The target is phenolic acid decarboxylase from Basidiomycota.

Target sequence: MSSTTTAQESRSAPAHFEEMLDHHFEYTYDNGWRYEFWVPNHERIIYAIHGGPMAGRLNYQTAYYQRIRKDMWQVSWVEETGTTVTICLDLPEKRITTFMAFSKGHWDYPEKAHGYKREKLDQWRELSKIGNQTTDRHILPEQATINKIYKGKGSLQEIEMEWPTL

Starting minibinder sequence: LRESLERIERGLEQTLDNLREISRALERAYEEAGGDYEARREIKAAKDAVIMMRFSAGHYLVQTRALLAQ

Predicted starting complex, target first:
Amino acid sequence: MSSTTTAQESRSAPAHFEEMLDHHFEYTYDNGWRYEFWVPNHERIIYAIHGGPMAGRLNYQTAYYQRIRKDMWQVSWVEETGTTVTICLDLPEKRITTFMAFSKGHWDYPEKAHGYKREKLDQWRELSKIGNQTTDRHILPEQATINKIYKGKGSLQEIEMEWPTL
Amino acid sequence: LRESLERIERGLEQTLDNLREISRALERAYEEAGGDYEARREIKAAKDAVIMMRFSAGHYLVQTRALLAQ
Repeated sequence: MSSTTTAQESRSAPAHFEEMLDHHFEYTYDNGWRYEFWVPNHERIIYAIHGGPMAGRLNYQTAYYQRIRKDMWQVSWVEETGTTVTICLDLPEKRITTFMAFSKGHWDYPEKAHGYKREKLDQWRELSKIGNQTTDRHILPEQATINKIYKGKGSLQEIEMEWPTL
Repeated sequence: LRESLERIERGLEQTLDNLREISRALERAYEEAGGDYEARREIKAAKDAVIMMRFSAGHYLVQTRALLAQ
């Protein structure tokens, strides 16, 4: 009998993931940028931008959820543009702390990083090829206040797990 | 209305190109400042501000194009 690599194939949800599962967050950065995201499962994030220079952007990514302590989570992902994002959600304090490392393509051609990923996937991936992905980064550390927390997808659209994504 | 939106679109495209040129000049100035910390700090602030200007202009360009597509 062949052995099974169960740990790699299971990809189990982190312990206590019910603290995040199916939660929907609306939040406003201190710079006025307005976002929302929804946690459909432990492998994805779905988000939309409503205020700020990227308003109108709709995205979904593979997301990595890590629990810091009860009701405090870190969520990280790499965007098709090559931009890397990590957010820390402090649910009791209703604060978000975000580290964004924009790829050169994203910050040089932000007008090409708009839209909905289903329609813009190839264009976003072309941005990831611009510049030196090791050293060409624009760093934006920001913090936000969570305005609303509820369960469910709200106005965001569900995705299929087989859709291409980083 | 369409003629005005097309003029706005062309203006925003040129603005984005100009801001990219300014960013390249700021990058060169940053390197040329060498060990002058005060100059580097001020040039870095300008670089960051110009990046935010590109984000804003890009946003309005996308909005203008959406209106033209109606």

All structures and changes in binding described here are computed, not measured.

If the binder is given G58N, it will likely bind the target worse. G58, on the binder's second helix, only grazes target E111 and H114, and with asparagine there the binder can't be placed reliably. Glycine has no side chain, so my inference is that the helix runs too close to the target to leave room for an amide.

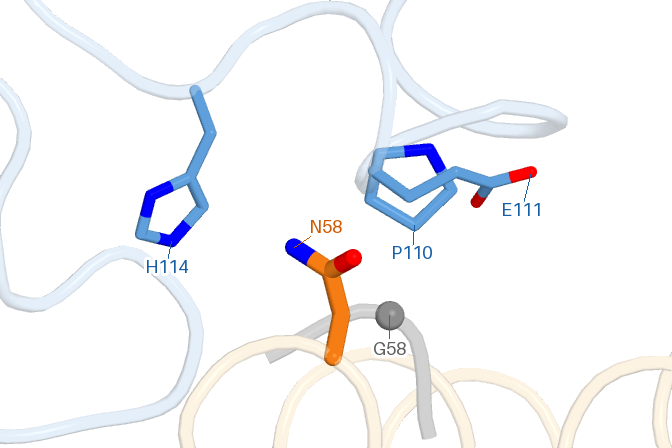
G58N beside target P110, E111 and H114, with the old side chain in gray, the new one in orange and target residues in blue. Throughout, dashed lines are the polar contacts of just the one model drawn; the text counts only contacts that most of the models share.

Here E27D is examined. Predicted binding is essentially unaffected by it. E27, on the binder's first helix, forms a salt bridge with target K104. Aspartate keeps the charge but is one methylene shorter and makes no lasting contact, which suggests that the bridge contributes little. The starting sequence remains the working design.

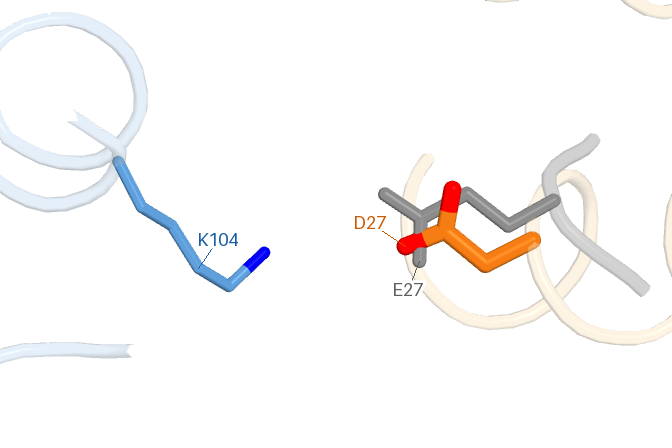
E27D and target K104.

R20V seems to diminish predicted affinity. From the first helix, R20 hydrogen bonds to the backbone of target D108, lies against Y109 and forms a salt bridge with E111. Valine is short and uncharged, and its side chain can't donate a hydrogen bond. That may be why this candidate has no dependable binding mode.

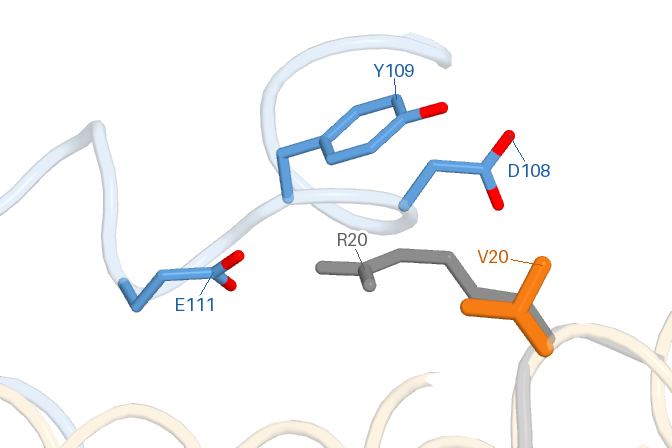
R20V overlaid on the working design's pose, near target D108, Y109 and E111.

Consider V62L, which tends to worsen binding in the predictions. V62, on the second helix, rests against target E111 and H114. Leucine is also hydrophobic, yet the modelled complex becomes uncertain. I suspect this spot suits a compact side chain and can't accommodate the extra length.

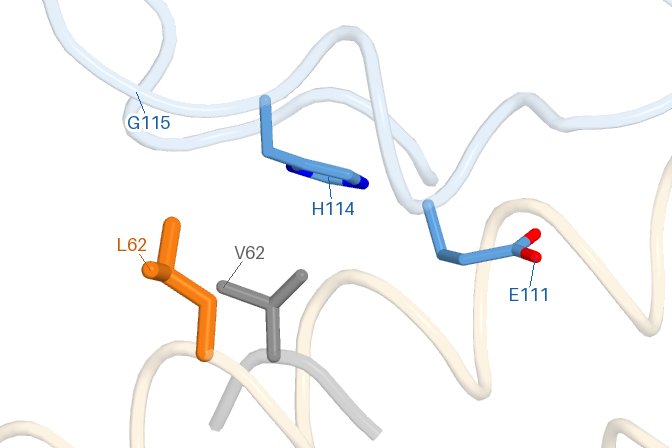
V62L with target E111, H114 and G115.

Here's my read on R20Y+V62H: probably a loss in affinity. Tyrosine removes the charge that R20 offers target E111, while histidine puts a polar ring where valine meets target E111 and H114. No trustworthy pose emerges. Either substitution could be responsible, and this candidate doesn't separate them.

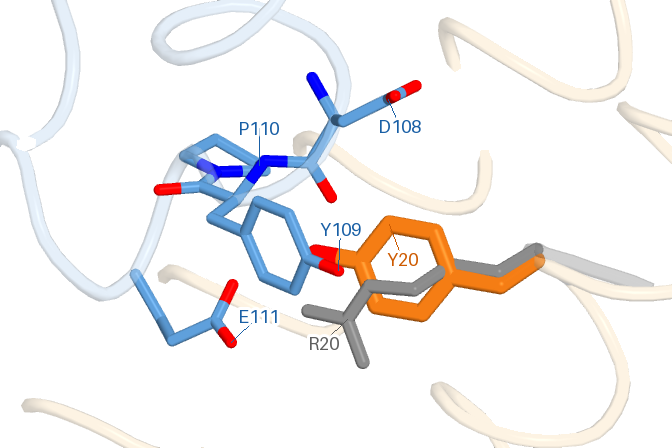
R20Y superimposed on the working design's pose, with target D108, Y109, P110 and E111.

So here's the deal with the R20W variant: it's predicted to bind the target worse. Tryptophan has plenty of surface to offer target Y109, but it can't replace the salt bridge to E111, and the binder's placement is unresolved. Since small and large side chains both fall short, arginine's charge and flexible reach probably matter more than its bulk.

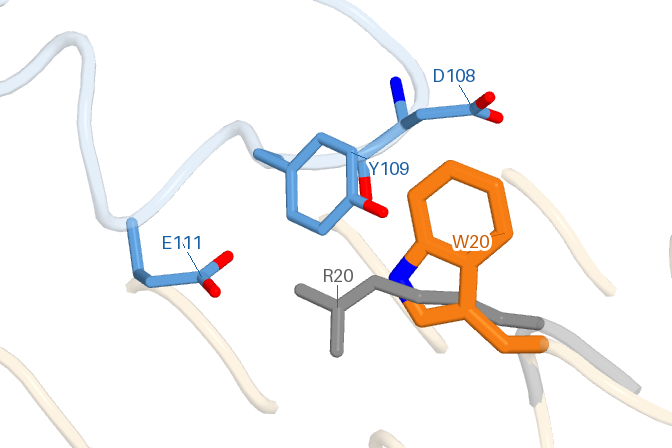
R20W laid over the working design's pose, beside target D108, Y109 and E111.

If the binder is given H59Y, it will likely bind the target better. Histidine at this second-helix position leans on P53 in a target loop, and tyrosine keeps the same partner. Aromatic faces pair well with proline rings, so the larger, electron-rich tyrosine plausibly makes more of an existing contact. H59Y joins the working design.

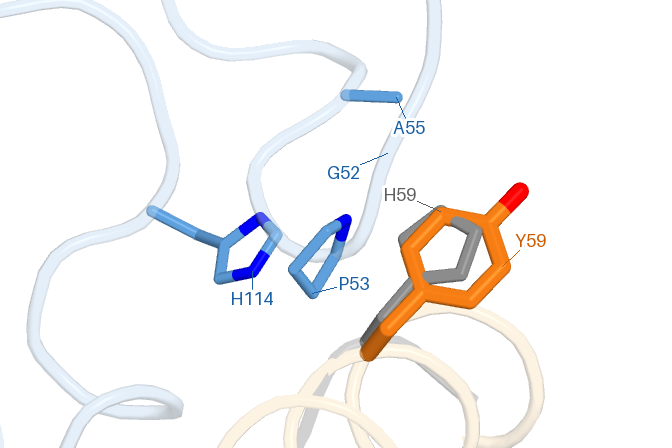
H59Y near target G52, P53, A55 and H114.

Here I51R is examined. Modelled binding is diminished by it. I51, on the second helix, nestles against the rings of target W107 and H138, whereas the arginine candidate has no convincing pose. A long, charged side chain is presumably costly to bury where a compact hydrocarbon fits.

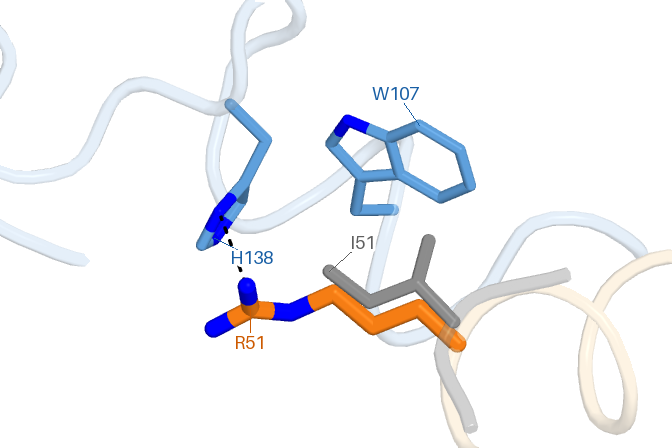
I51R with target W107 and H138.

R20M+I51T seems to diminish predicted affinity sharply. Methionine can't reproduce R20's polar bonds to target D108 and E111, and threonine offers target W107 and H138 less nonpolar surface than isoleucine does. Weakening both helices' contacts at once could explain the size of the drop, though the new complex is too uncertain to confirm it.

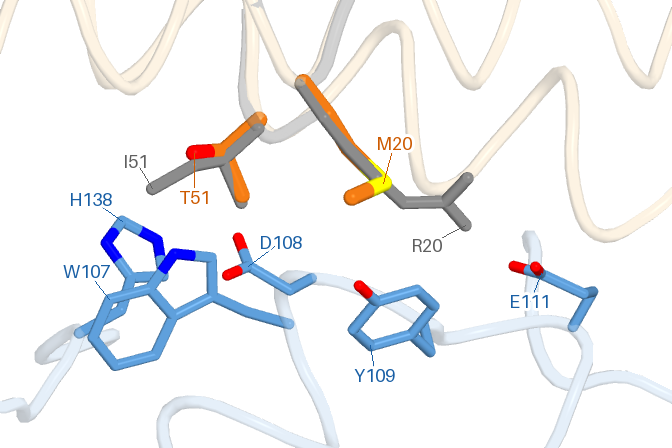
R20M+I51T overlaid on the working design's pose, with target W107, D108, Y109, E111 and H138.

Consider L16K, which is expected to worsen binding considerably. L16, on the first helix, sits against target E111. Lysine could in principle pair with that glutamate, but no reliable arrangement appears. Leucine may be covering the nonpolar stem of E111 while binder R20 already serves its charged tip, so a nearby acid doesn't automatically call for another base.

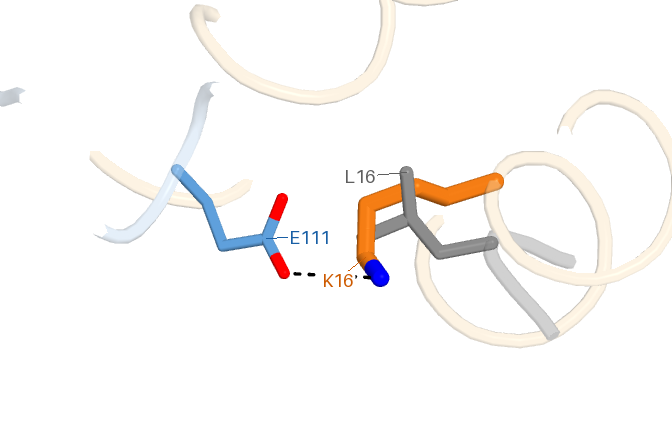
L16K next to target E111.

Here's my read on L16Y+R20S: probably a large loss in affinity. Both original residues contact target E111, and R20 also reaches target D108 and Y109. Serine is likely too short for that job, and tyrosine may crowd leucine's space. With no credible pose and neither substitution tried alone, I can't divide the blame.

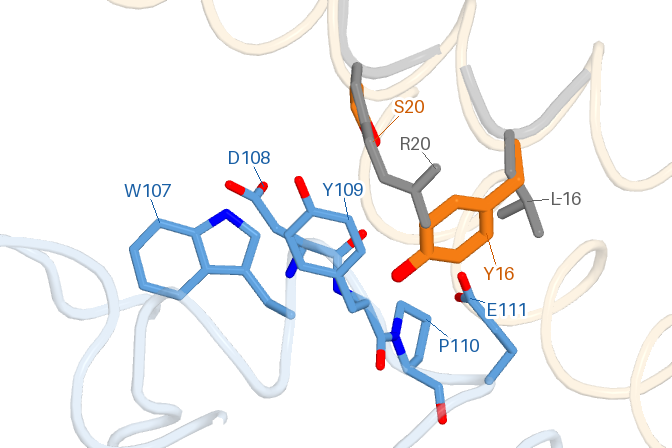
L16Y+R20S superimposed on the working design's pose, along target W107, D108, Y109, P110 and E111.

So here's the deal with the F55K+G58E variant: its computed binding is far worse. In the working design, F55 on the second helix sits among target P53, F102, H106, W107 and P110, a ring-rich pocket well suited to phenylalanine, while G58 skims target E111. The candidate can't be positioned with any certainty. Lysine would bring a charge into that pocket and glutamate would put an acid beside an acid, so either could be harmful.

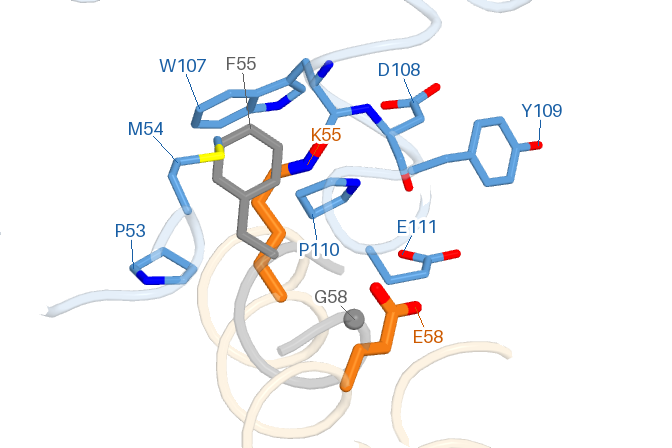
F55K+G58E with target P53, M54 and the stretch from W107 to E111.

If the binder is given R54T, it will likely bind the target better. R54, on the second helix, hydrogen bonds to the backbone of target W107, lies against W107 and D108, and forms a salt bridge with D108. Threonine gives all that up for a contact with target P110. The contacts alone don't explain the gain, although arginine's broad tip may be awkward to fit here. R54T is carried forward.

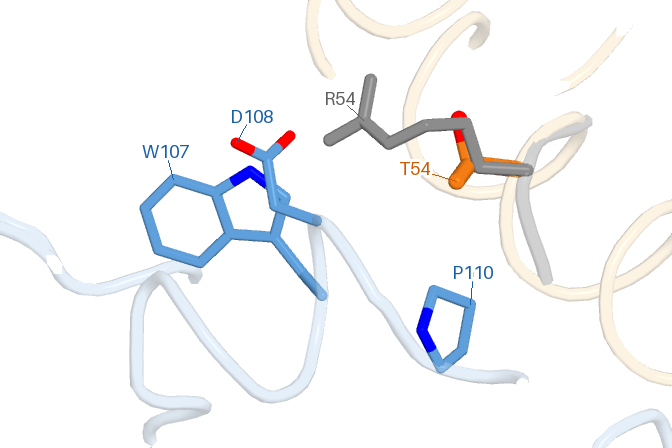
R54T beside target W107, D108 and P110.

Here Y37R+S56E is examined. Predicted binding is enhanced by the pair. Both lie on the second helix, but position 37 has no persistent target contact before or after, and position 56 only brushes target P53 either way. The benefit may be indirect, perhaps through helix stability or overall charge, and can't be assigned to either substitution. Both enter the working design.

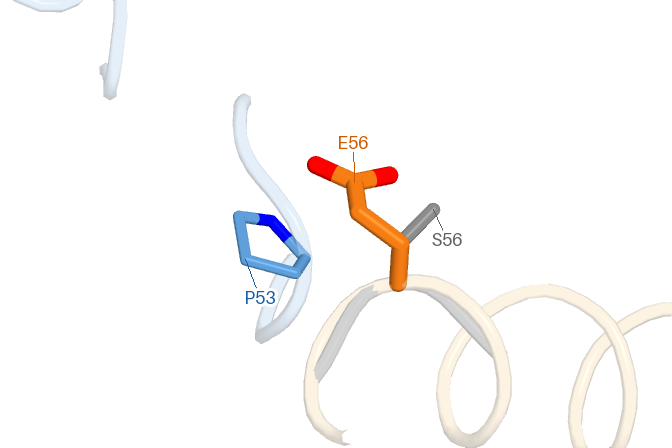
S56E near target P53.

I51T on its own seems to diminish modelled affinity. Threonine still meets target W107 and H138, but the neighboring binder residue M52 loses its contact with target W33. Threonine is branched like isoleucine but smaller and more polar, so it probably makes a poorer hydrophobic contact with the same partners.

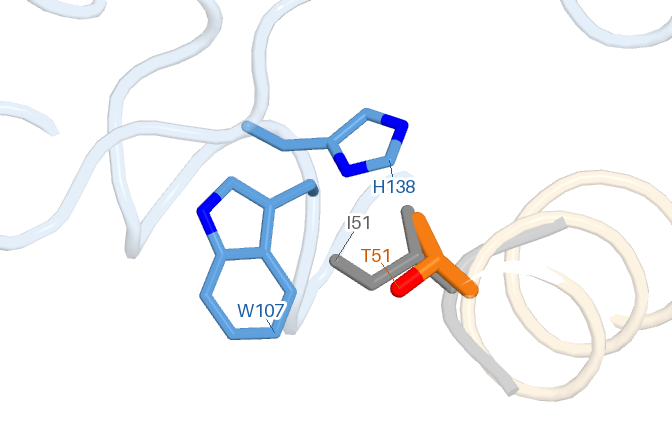
I51T with target W107 and H138.

Consider D48T+I51W, which tends to worsen computed binding. Tryptophan keeps target W107 and H138 and adds F102 and L140, while binder F55 picks up target W33. Meanwhile, second-helix position 48 goes from resting on target H138 to hardly reaching it. That loss or strain from the bulky indole might outweigh the additions. Either way, more contacts don't guarantee a better design.

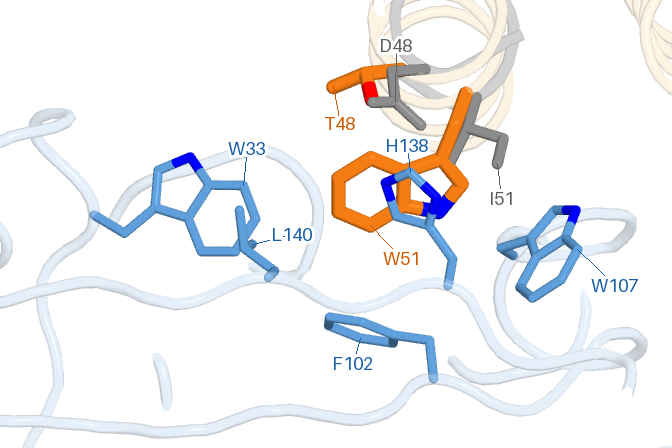
D48T+I51W among target W33, F102, W107, H138 and L140.

Here's my read on I51H: probably a steep loss in affinity. Histidine hydrogen bonds to target W107 and H138 and stays against W107, but loses isoleucine's close packing with H138. A polar group must shed water to enter an interface, and I infer that the new bonds don't repay that cost and the lost nonpolar fit.

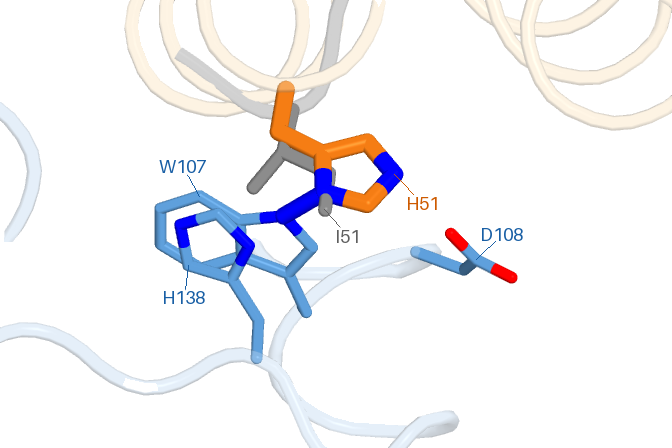
I51H beside target W107, D108 and H138.

So here's the deal with the I51Y variant: it's expected to bind the target much worse. Isoleucine's fit against target W107 and H138 gives way to an ill-defined complex. Taken with the arginine, threonine, tryptophan and histidine candidates, this suggests a site that prefers a medium-sized aliphatic side chain.

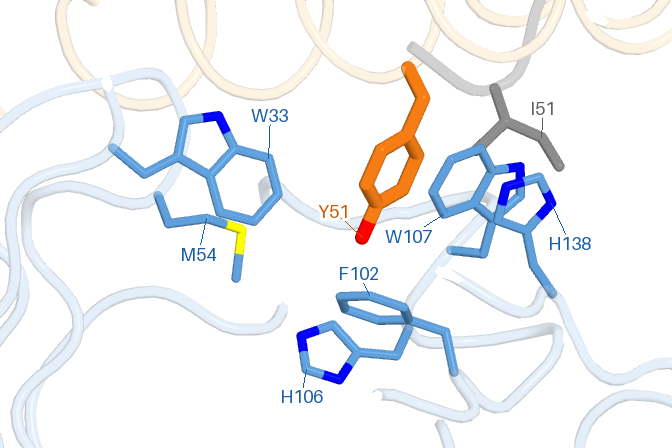
I51Y with target W33, M54, F102, H106, W107 and H138.

If the binder is given T54K, it will likely bind the target better. Lysine keeps threonine's contact with target P110, lies along W107 and D108, and restores the salt bridge to D108. Charge can't be the whole explanation, since arginine makes that bridge too and fares worse than threonine. Lysine's slimmer tip may let it reach the acid with less crowding. T54K is kept.

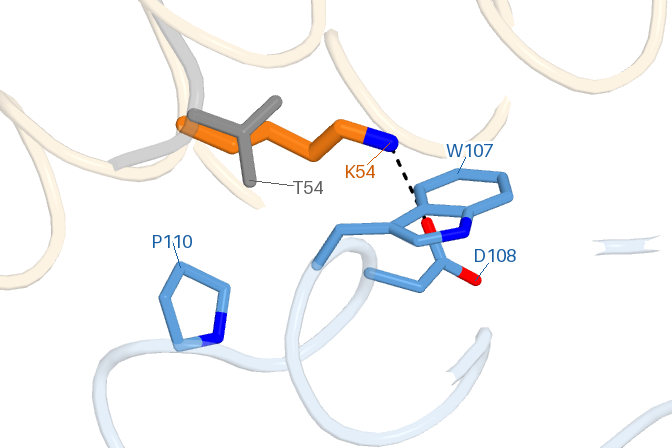
T54K near target W107, D108 and P110.

The best design overall is the starting binder with Y37R+R54K+S56E+H59Y. It is predicted to bind far better than the start, and its interface is modelled with confidence.

Final sequence: LRESLERIERGLEQTLDNLREISRALERAYEEAGGDREARREIKAAKDAVIMMKFEAGYYLVQTRALLAQ

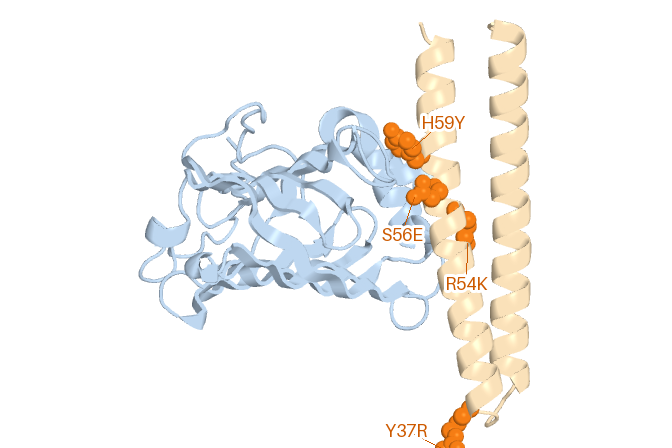
The whole final complex, with the target in pale blue, the binder in pale orange and side chains that differ from the start as orange spheres.

The predictions favor a binder that grips the target's helical stretch from H106 to E111, along with nearby P53 and H138. At the center, they favor phenylalanine at binder position 55 in the ring-lined pocket and isoleucine at 51 against target W107 and H138. Beside these, they prefer tyrosine at binder position 59 over target P53, and lysine at 54 reaching target D108. Around target E111, the preferred binder residues are arginine at 20 for its salt bridge and its hydrogen bond to the D108 backbone, leucine at 16, glycine at 58 and a compact valine at 62. Binder D48 and L61 also touch the target, though neither is varied alone, and the bridge from binder E27 to target K104 looks dispensable. Binder R37 and E56 are favored as a pair, without a clear structural reason.

The predictions argue against polar, charged or aromatic replacements at binder position 51, neutral ones at 20, lysine at 16, extra bulk at 58 or 62, and charging 55 and 58 together. On this surface, a side chain of suitable size and polarity appears to count for more than added contacts or hydrogen bonds.